# Fitting a helical minibinder to a bacterial globin

The site on this globin from Alphaproteobacteria posed a problem of mixed chemistry. Its helices and loops presented tryptophan, phenylalanine, leucine and methionine side chains alongside arginine, lysine and histidine. A binder had to match an irregular nonpolar surface while leaving polar groups with either water or a suitable partner.

The target sequence was: MTTTPRTPYQALGGAETFRRITDRFYDLMESEPEFAELRAMHAPDLTPMRGALASFLGGWAGGPREWFDANPGRCMFSVHGDFPISADTAGQWADAMERAIAEEDIENADLAAQLSERLTTMARGMAKVPA

The starting minibinder, 76 residues long, was: NPSPAQRRRQMRRRRMMRRMMRRMMSRVAEQAGISDEDLDEIIDLLLDFVDFDSDDYEDQAERNAGFFIFYMEHMQ

Folding the sequences together gives this model.
Amino acid sequence: MTTTPRTPYQALGGAETFRRITDRFYDLMESEPEFAELRAMHAPDLTPMRGALASFLGGWAGGPREWFDANPGRCMFSVHGDFPISADTAGQWADAMERAIAEEDIENADLAAQLSERLTTMARGMAKVPA
Amino acid sequence: NPSPAQRRRQMRRRRMMRRMMRRMMSRVAEQAGISDEDLDEIIDLLLDFVDFDSDDYEDQAERNAGFFIFYMEHMQ
Repeated sequence: MTTTPRTPYQALGGAETFRRITDRFYDLMESEPEFAELRAMHAPDLTPMRGALASFLGGWAGGPREWFDANPGRCMFSVHGDFPISADTAGQWADAMERAIAEEDIENADLAAQLSERLTTMARGMAKVPA
Repeated sequence: NPSPAQRRRQMRRRRMMRRMMRRMMSRVAEQAGISDEDLDEIIDLLLDFVDFDSDDYEDQAERNAGFFIFYMEHMQ
């Protein structure tokens, strides 16, 4: 083992933390009326998404690269619908993620707030089309 | 306080990562109907989160390009 600085993944509590955040995020999406538009864009069964998002966020924060190793460059974007990214659903994604992180009471609160700010800013910034 | 040489290195790194991110993201952007101009704006946003003084700036940029790809693939 080499000397390695702690990744945000490790500092936030690793796989357990990202599973808790992800499950809370999707629980909020299913239960809260203000996330109804975002929920409607998802399939009826969220179980595959709970796994996919936990894997992605963990790797994004410096953990195992399972999602990245699945060759995302070959991604076939097959959304049936139109477009891409609305300000409304991007805002709902950001709000649900912010709330999920806050509700999990993560021990390293400063780093959790930084995680939340980066994710919410990135999600909102990708919305180029006004609602 | 970066020196002029450090600033030039950061700018080179940013330019390299812009090209890499565009390569990674362009197919998804095209399939989603995102214009080249809008894609460049998204890439600039994602690059603003990269610390170009760090030893792992390439990994950071790759991870942020992955966020775009994941979001576009899995917003369903």

All structures and binding outcomes described here were computed, and none was measured in an experiment. At each step, a script applied one or more mutations to the best design so far, called the incumbent, and only an improvement was carried forward.

## The flanking helices and the margins of helix 3

Step 1, F49Y in binder helix 2, was predicted to be tolerated, without a gain. The phenylalanine had rested against target Arg118, Thr121 and Met122, and the tyrosine kept Thr121 and Met122. The ring apparently did much the same job with a hydroxyl attached, and the starting design remained the incumbent.

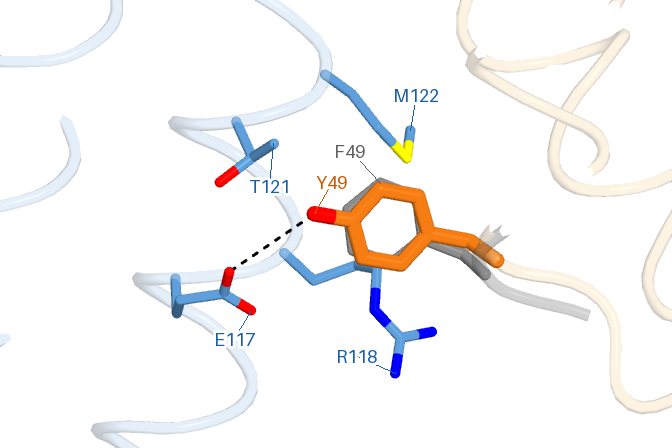
F49Y is shown with the old side chain in gray, the new one in orange, and target Glu117, Arg118, Thr121 and Met122 in blue. Only one of the repeated predictions is pictured each time, with dashes for its possible hydrogen bonds; some don't hold up in repeat predictions, and the text doesn't count them.

Step 2, E62D in helix 3, left predicted binding about the same. The shorter acid preserved the salt bridge to target Arg65, which suggested some latitude in reach. Elsewhere, binder Met75 gained target Trp93 and binder Gln76 gained target Phe83, while binder Arg63 lost target Phe68. Glutamate was retained.

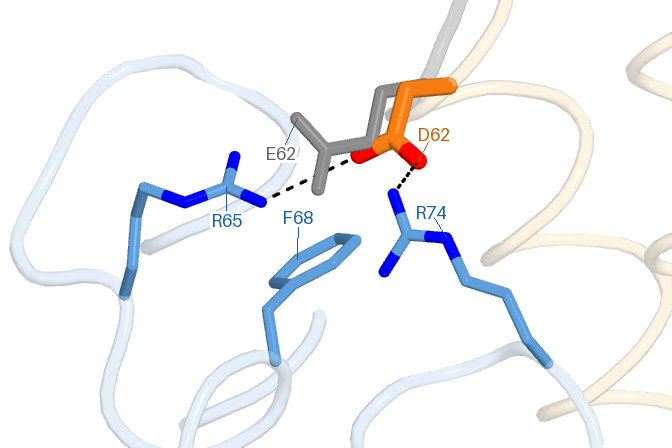
E62D is shown with target Arg65, Phe68 and Arg74.

Step 3, Q31K in helix 1, gave neither a better nor a poorer predicted binder. Glutamine had lain against target Phe77, whereas lysine only grazed target Gly81; binder Met75 again picked up target Trp93. The glutamine contact seemed dispensable, but the positive charge offered nothing more and was not adopted.

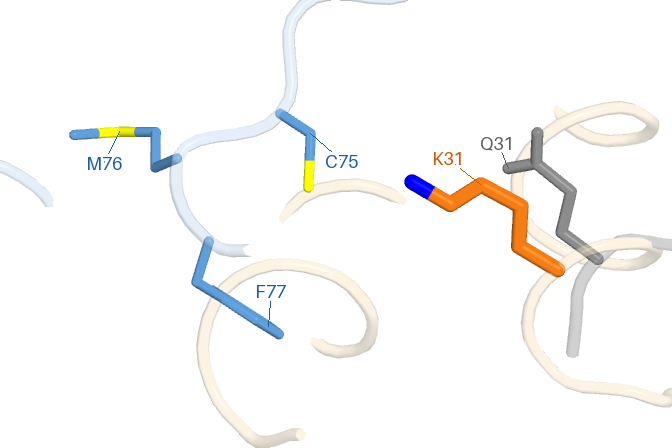
Q31K is shown beside target Cys75, Met76 and Phe77.

In step 4, M72F in helix 3 was predicted to be neutral and was set aside. Both side chains met target Ile85, but the ring exchanged target Phe77 for Met126. One nonpolar contact had plausibly replaced another of similar value.

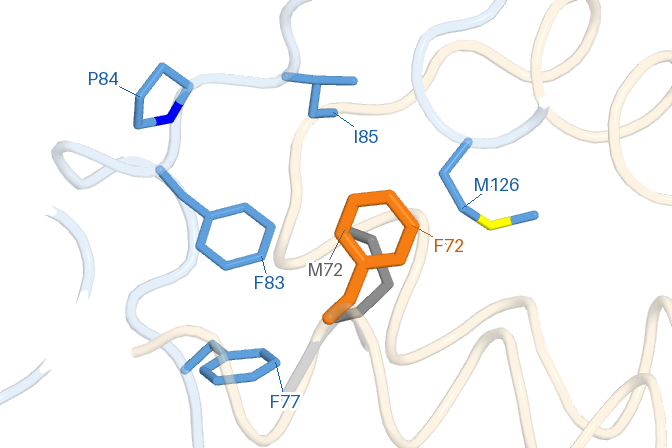
M72F is shown among target Phe77, Phe83, Ile85 and Met126.

Step 5, A32F in helix 1, was expected to bind about as well as the incumbent. Alanine had scarcely reached target Pro84, while phenylalanine lay against target Phe77 and Val79. Binder Asp38 and Ile42 also gained target Phe83, and binder Glu41 gained target Val129. However, binder Arg63 lost target Phe68 and binder Tyr71 lost target Ile85. The added contacts brought no net benefit, and alanine stayed.

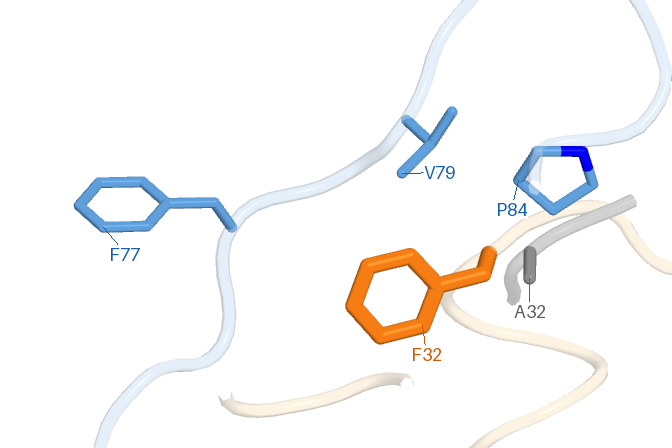
A32F is shown near target Phe77, Val79 and Pro84.

## Helix 3 against the target's aromatic residues

Step 6, Y71I in helix 3, produced a poorer predicted binder and was rejected. Tyrosine had fitted among target Ile85, Trp93, Ala123 and Met126. Isoleucine no longer reached Ala123, although it kept the others. Hydrophobicity alone seemed insufficient here, probably because a short, branched side chain could not span the space occupied by a flat ring.

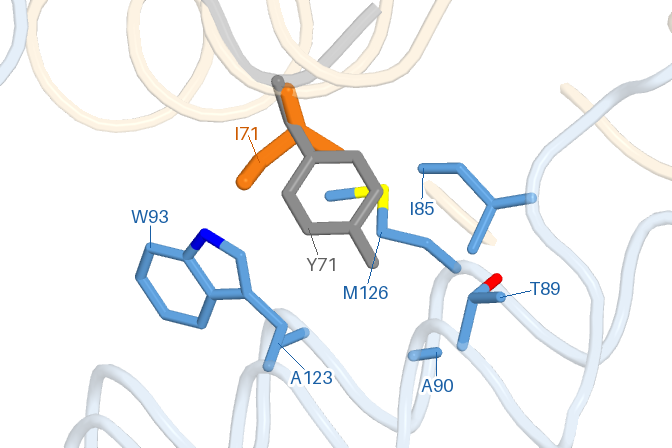
Y71I is shown among target Ile85, Trp93, Ala123 and Met126.

Step 7, I42V/G66L, was predicted to be tolerated but no better, so neither mutation was kept. In helix 2, valine maintained the isoleucine's contact with target Met126. In helix 3, glycine had only brushed target Phe56, Trp67 and Phe68, and leucine settled against the latter two, while binder Ile69 lost its hold on target Trp67. The mutations could have been individually neutral or could have offset each other.

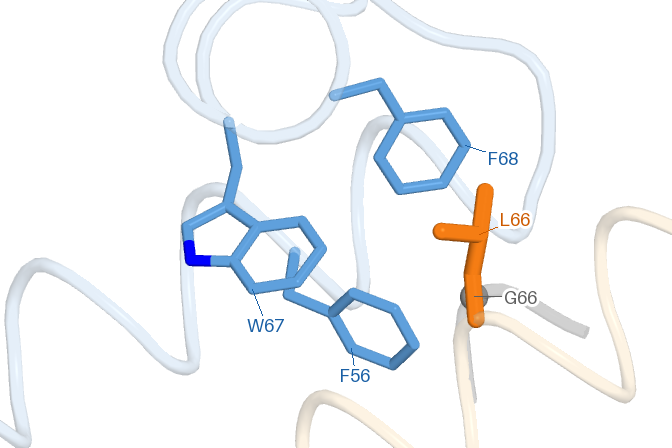
G66L is shown with target Phe56, Trp67 and Phe68.

Step 8, F70K in helix 3, was predicted to be severely damaging and was discarded. Phenylalanine had nestled among target Ala52, Leu53, Phe56 and Trp67. The lysine variant could not be placed reliably on the target, so its contacts were unknown. The likely cause was the loss of a large ring, combined with the cost of bringing a charge into nonpolar surroundings.

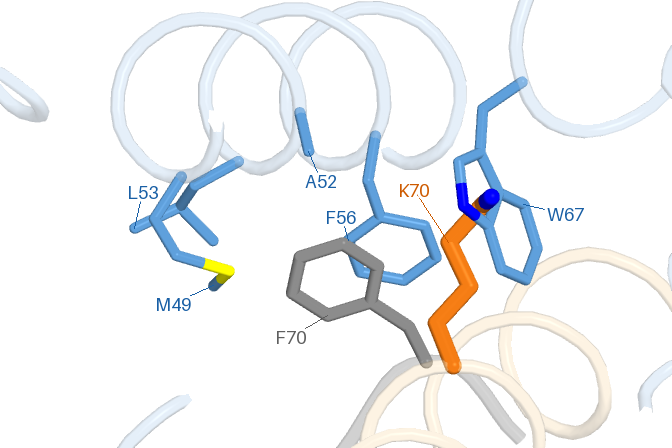
F70K is shown with the variant laid onto the earlier design's pose, near target Ala52, Leu53, Phe56 and Trp67.

## The rim and the surface beyond it

Step 9, E73Q in helix 3, gave a better predicted binder and became the incumbent. Glutamate had made only glancing contact with target Trp67, Met76 and Phe77, and glutamine was similarly loose against target Trp67, Arg74, Cys75 and Met76. Binder Tyr71 lost target Ile85. These contacts did not explain the gain, though a neutral amide may have been easier than a carboxylate to shield partly from water.

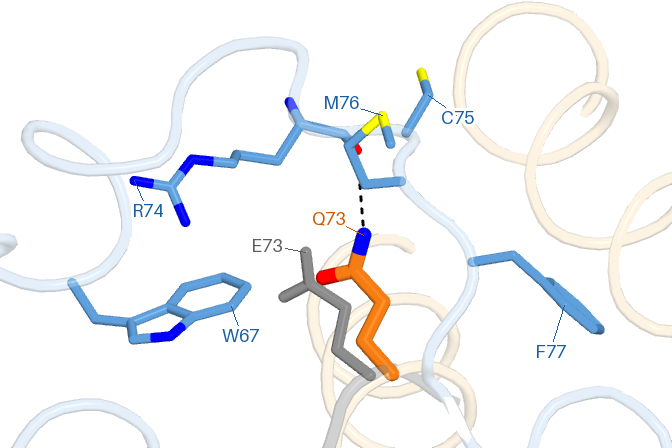
E73Q is shown beside target Trp67, Arg74, Cys75, Met76 and Phe77.

With R12M in helix 1, the design of step 10 was expected to be a weaker binder. Neither arginine nor methionine made a persistent contact with the target, and the only change elsewhere was that binder Gln73 gained target Cys75. The contacts offered no explanation for the decline, and arginine stayed.

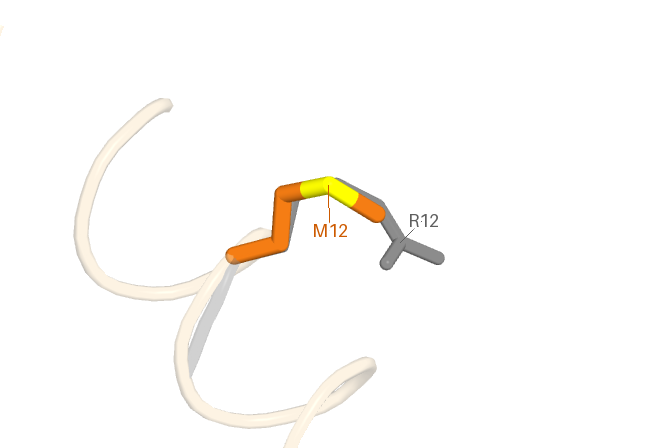
R12M is shown with the old binder laid onto the new pose and no target residue near enough to draw.

Step 11, I69H in helix 3, was predicted to be advantageous and joined E73Q in the incumbent. Isoleucine had by then only skimmed target Trp67. Histidine lightly touched target Trp67, Gly73 and Phe77, and binder Tyr71 recovered target Ile85. A more polar ring may have suited this edge, or the benefit may have come indirectly from the way the helix was seated.

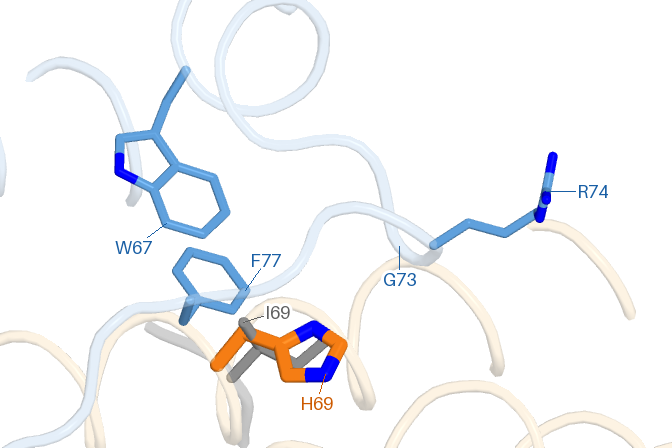
I69H is shown near target Trp67, Gly73, Arg74 and Phe77.

## The body of helix 3 and the C-terminus

Step 12, I42D/Q76I, yielded a poorer predicted binder and was dropped. In helix 2, aspartate kept the isoleucine's contact with target Met126 and added target Ala127, with a hydrogen bond to its backbone. At the binder's C-terminus, glutamine had met target Val79 and Phe83, whereas isoleucine met Phe77, Gly81 and Phe83. Placing a charge beside methionine may have been costly, but the loss could not be assigned to either mutation alone.

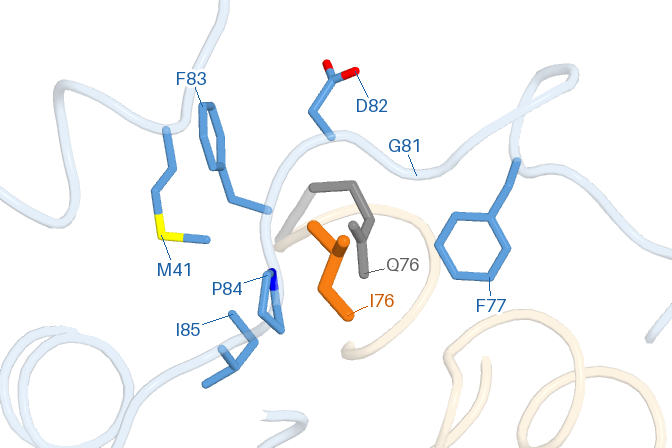
Q76I is shown with target Met41, Phe77, Gly81 and Phe83.

Step 13, F67E in helix 3, was expected to give a far weaker binder and was rejected. The phenylalanine had been surrounded by target Phe56, Trp93, Leu119, Met122, Ala123 and Met126. With glutamate, no trustworthy bound arrangement emerged. A carboxylate would presumably have underfilled this pocket and shed its water without finding a compensating charge.

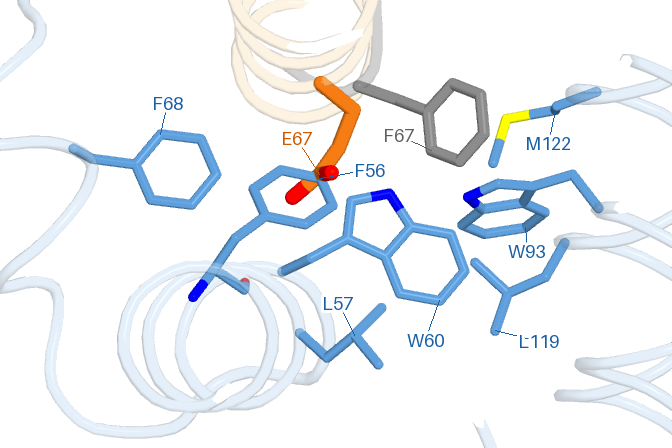
F67E is shown with the variant superimposed on the earlier design's pose, among target Phe56, Trp60, Trp93, Leu119 and Met122.

Step 14, Q73F in helix 3, made little difference to predicted binding, and glutamine stayed. In the incumbent it had just reached target Trp67 and Asn71, while phenylalanine rested on target Phe77. Binder Gln31, Leu45 and Met72 gained target Val79, Thr121 and Phe83, respectively, but binder Leu46 lost target Met126 and binder Met75 lost target Thr89. That such different neutral residues fared alike suggested that shedding the original charge mattered more than shape.

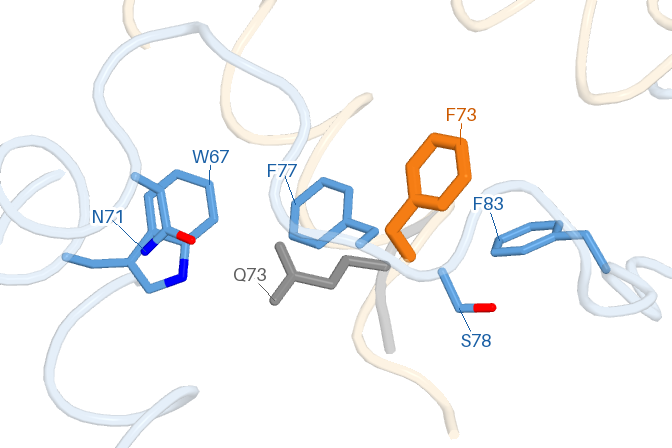
Q73F is shown beside target Trp67, Asn71, Phe77 and Phe83.

In step 15, M75E at the end of helix 3 was predicted to be damaging and was not kept. Methionine had contacted target Leu38, Met41, Thr89 and Trp93. Glutamate retained Trp93 and formed hydrogen bonds to target Tyr26 and His42. Binder Leu45 gained target Thr121, but binder Tyr71 lost target Ile85 and Ala123, and binder Leu46 lost target Met126. The hydrogen bonds apparently could not repay the lost packing and the desolvation of an acid.

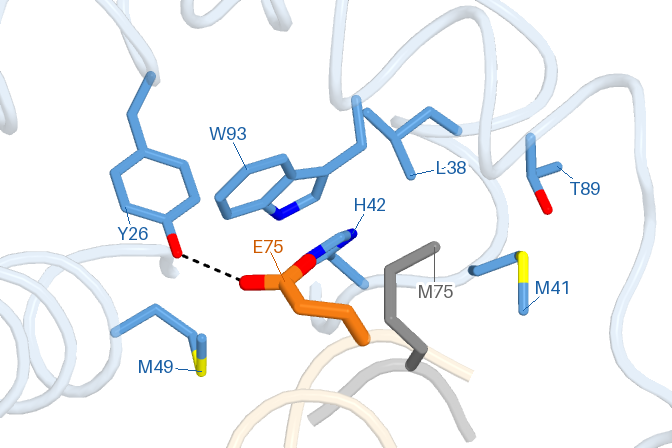
M75E is shown among target Tyr26, Leu38, Met41, His42, Thr89 and Trp93.

Step 16, F67W in helix 3, gave a much poorer predicted binder and was discarded. Tryptophan kept the phenylalanine's contacts with target Phe56, Trp93, Leu119, Met122 and Ala123, but not Met126. Binder Leu46 also lost target Met126, and binder Met75 lost target Thr89. These modest changes did not fully explain so large a fall. The pocket may have had little tolerance for the indole's extra bulk or its polar NH group.

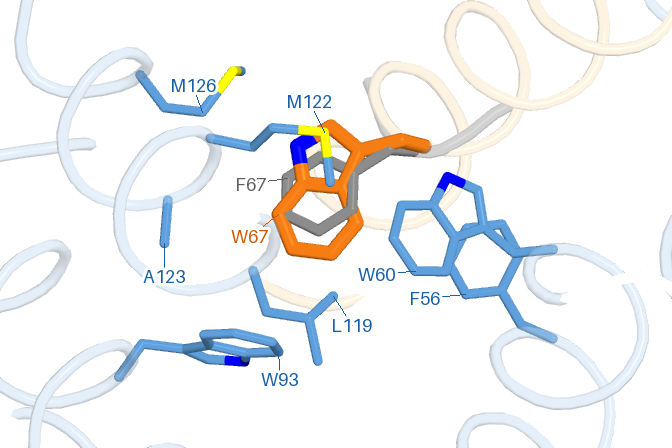
F67W is shown among target Phe56, Trp93, Leu119, Met122, Ala123 and Met126.

## The connecting loop and the surface around target Met122 and Ala123

Step 17, D55E/Y71F, was expected to produce a stronger binder, and both mutations entered the incumbent. Binder residue 55, in the loop before helix 3, had no lasting target contact as either acid. At binder position 71, phenylalanine retained target Ile85, Trp93, Ala123 and Met126 and added Ala90. Removing the hydroxyl while keeping the ring plausibly suited this nonpolar pocket, although neither mutation was tested alone.

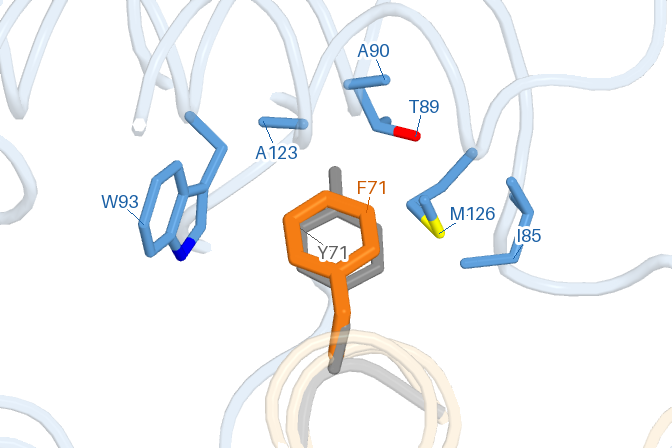
Y71F is shown among target Ile85, Ala90, Trp93, Ala123 and Met126.

Step 18, F49M in helix 2, was predicted to be tolerated without improvement, so phenylalanine stayed. Methionine kept target Arg118 and Met122 and lost Thr121, and a backbone hydrogen bond to Arg118 appeared. Binder Leu45 shifted from target Gly125 to Met122. A flexible nonpolar chain seemed to cover this patch about as well as a ring.

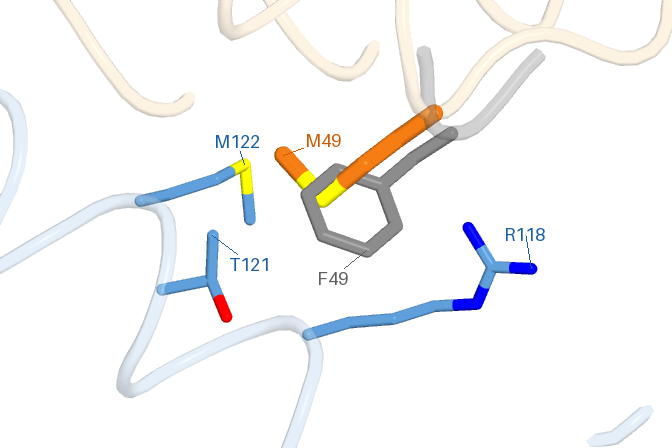
F49M is shown beside target Arg118, Thr121 and Met122.

## The interface as a whole

The best design was the incumbent from step 17, carrying D55E/I69H/Y71F/E73Q. It was a far better predicted binder than the starting design, and its interface was modelled with confidence.

Its sequence was: NPSPAQRRRQMRRRRMMRRMMRRMMSRVAEQAGISDEDLDEIIDLLLDFVDFDSEDYEDQAERNAGFFHFFMQHMQ

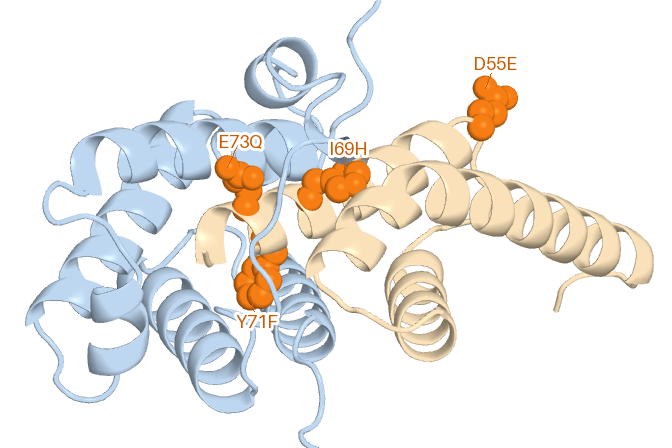
The final complex is shown with the target in pale blue, the binder in pale orange, and the side chains that differ from the start as orange spheres.

The predictions favored an interface carried by the nonpolar face of binder helix 3. Binder Phe67 occupied the pocket lined by target Phe56, Trp93, Leu119 and Met122, and binder Phe70 covered target Ala52, Leu53, Phe56 and Trp67. Binder position 71 did best with an aromatic ring reaching target Ala123, and position 75 with methionine against target Leu38, Met41 and Trp93.

Around that core, binder Asp59 and Glu62 paired with target Arg65, and binder Arg63 and Asn64 formed hydrogen bonds to target Trp60. Nonpolar residues of helix 2 covered the target from Arg118 to Met126. At the rim, the predictions preferred histidine to isoleucine at binder position 69 and an uncharged residue to glutamate at 73, while binder positions 31, 32, 49, 62 and 72 accepted the alternatives tried.

The predictions disfavored the charges tried at binder positions 67, 70 and 75, even where new hydrogen bonds formed, as well as tryptophan at 67, isoleucine at 71 and, for unclear reasons, methionine at 12. Overall, they favored closely fitting nonpolar side chains in the core, bordered by polar residues and by acids within reach of target Arg65.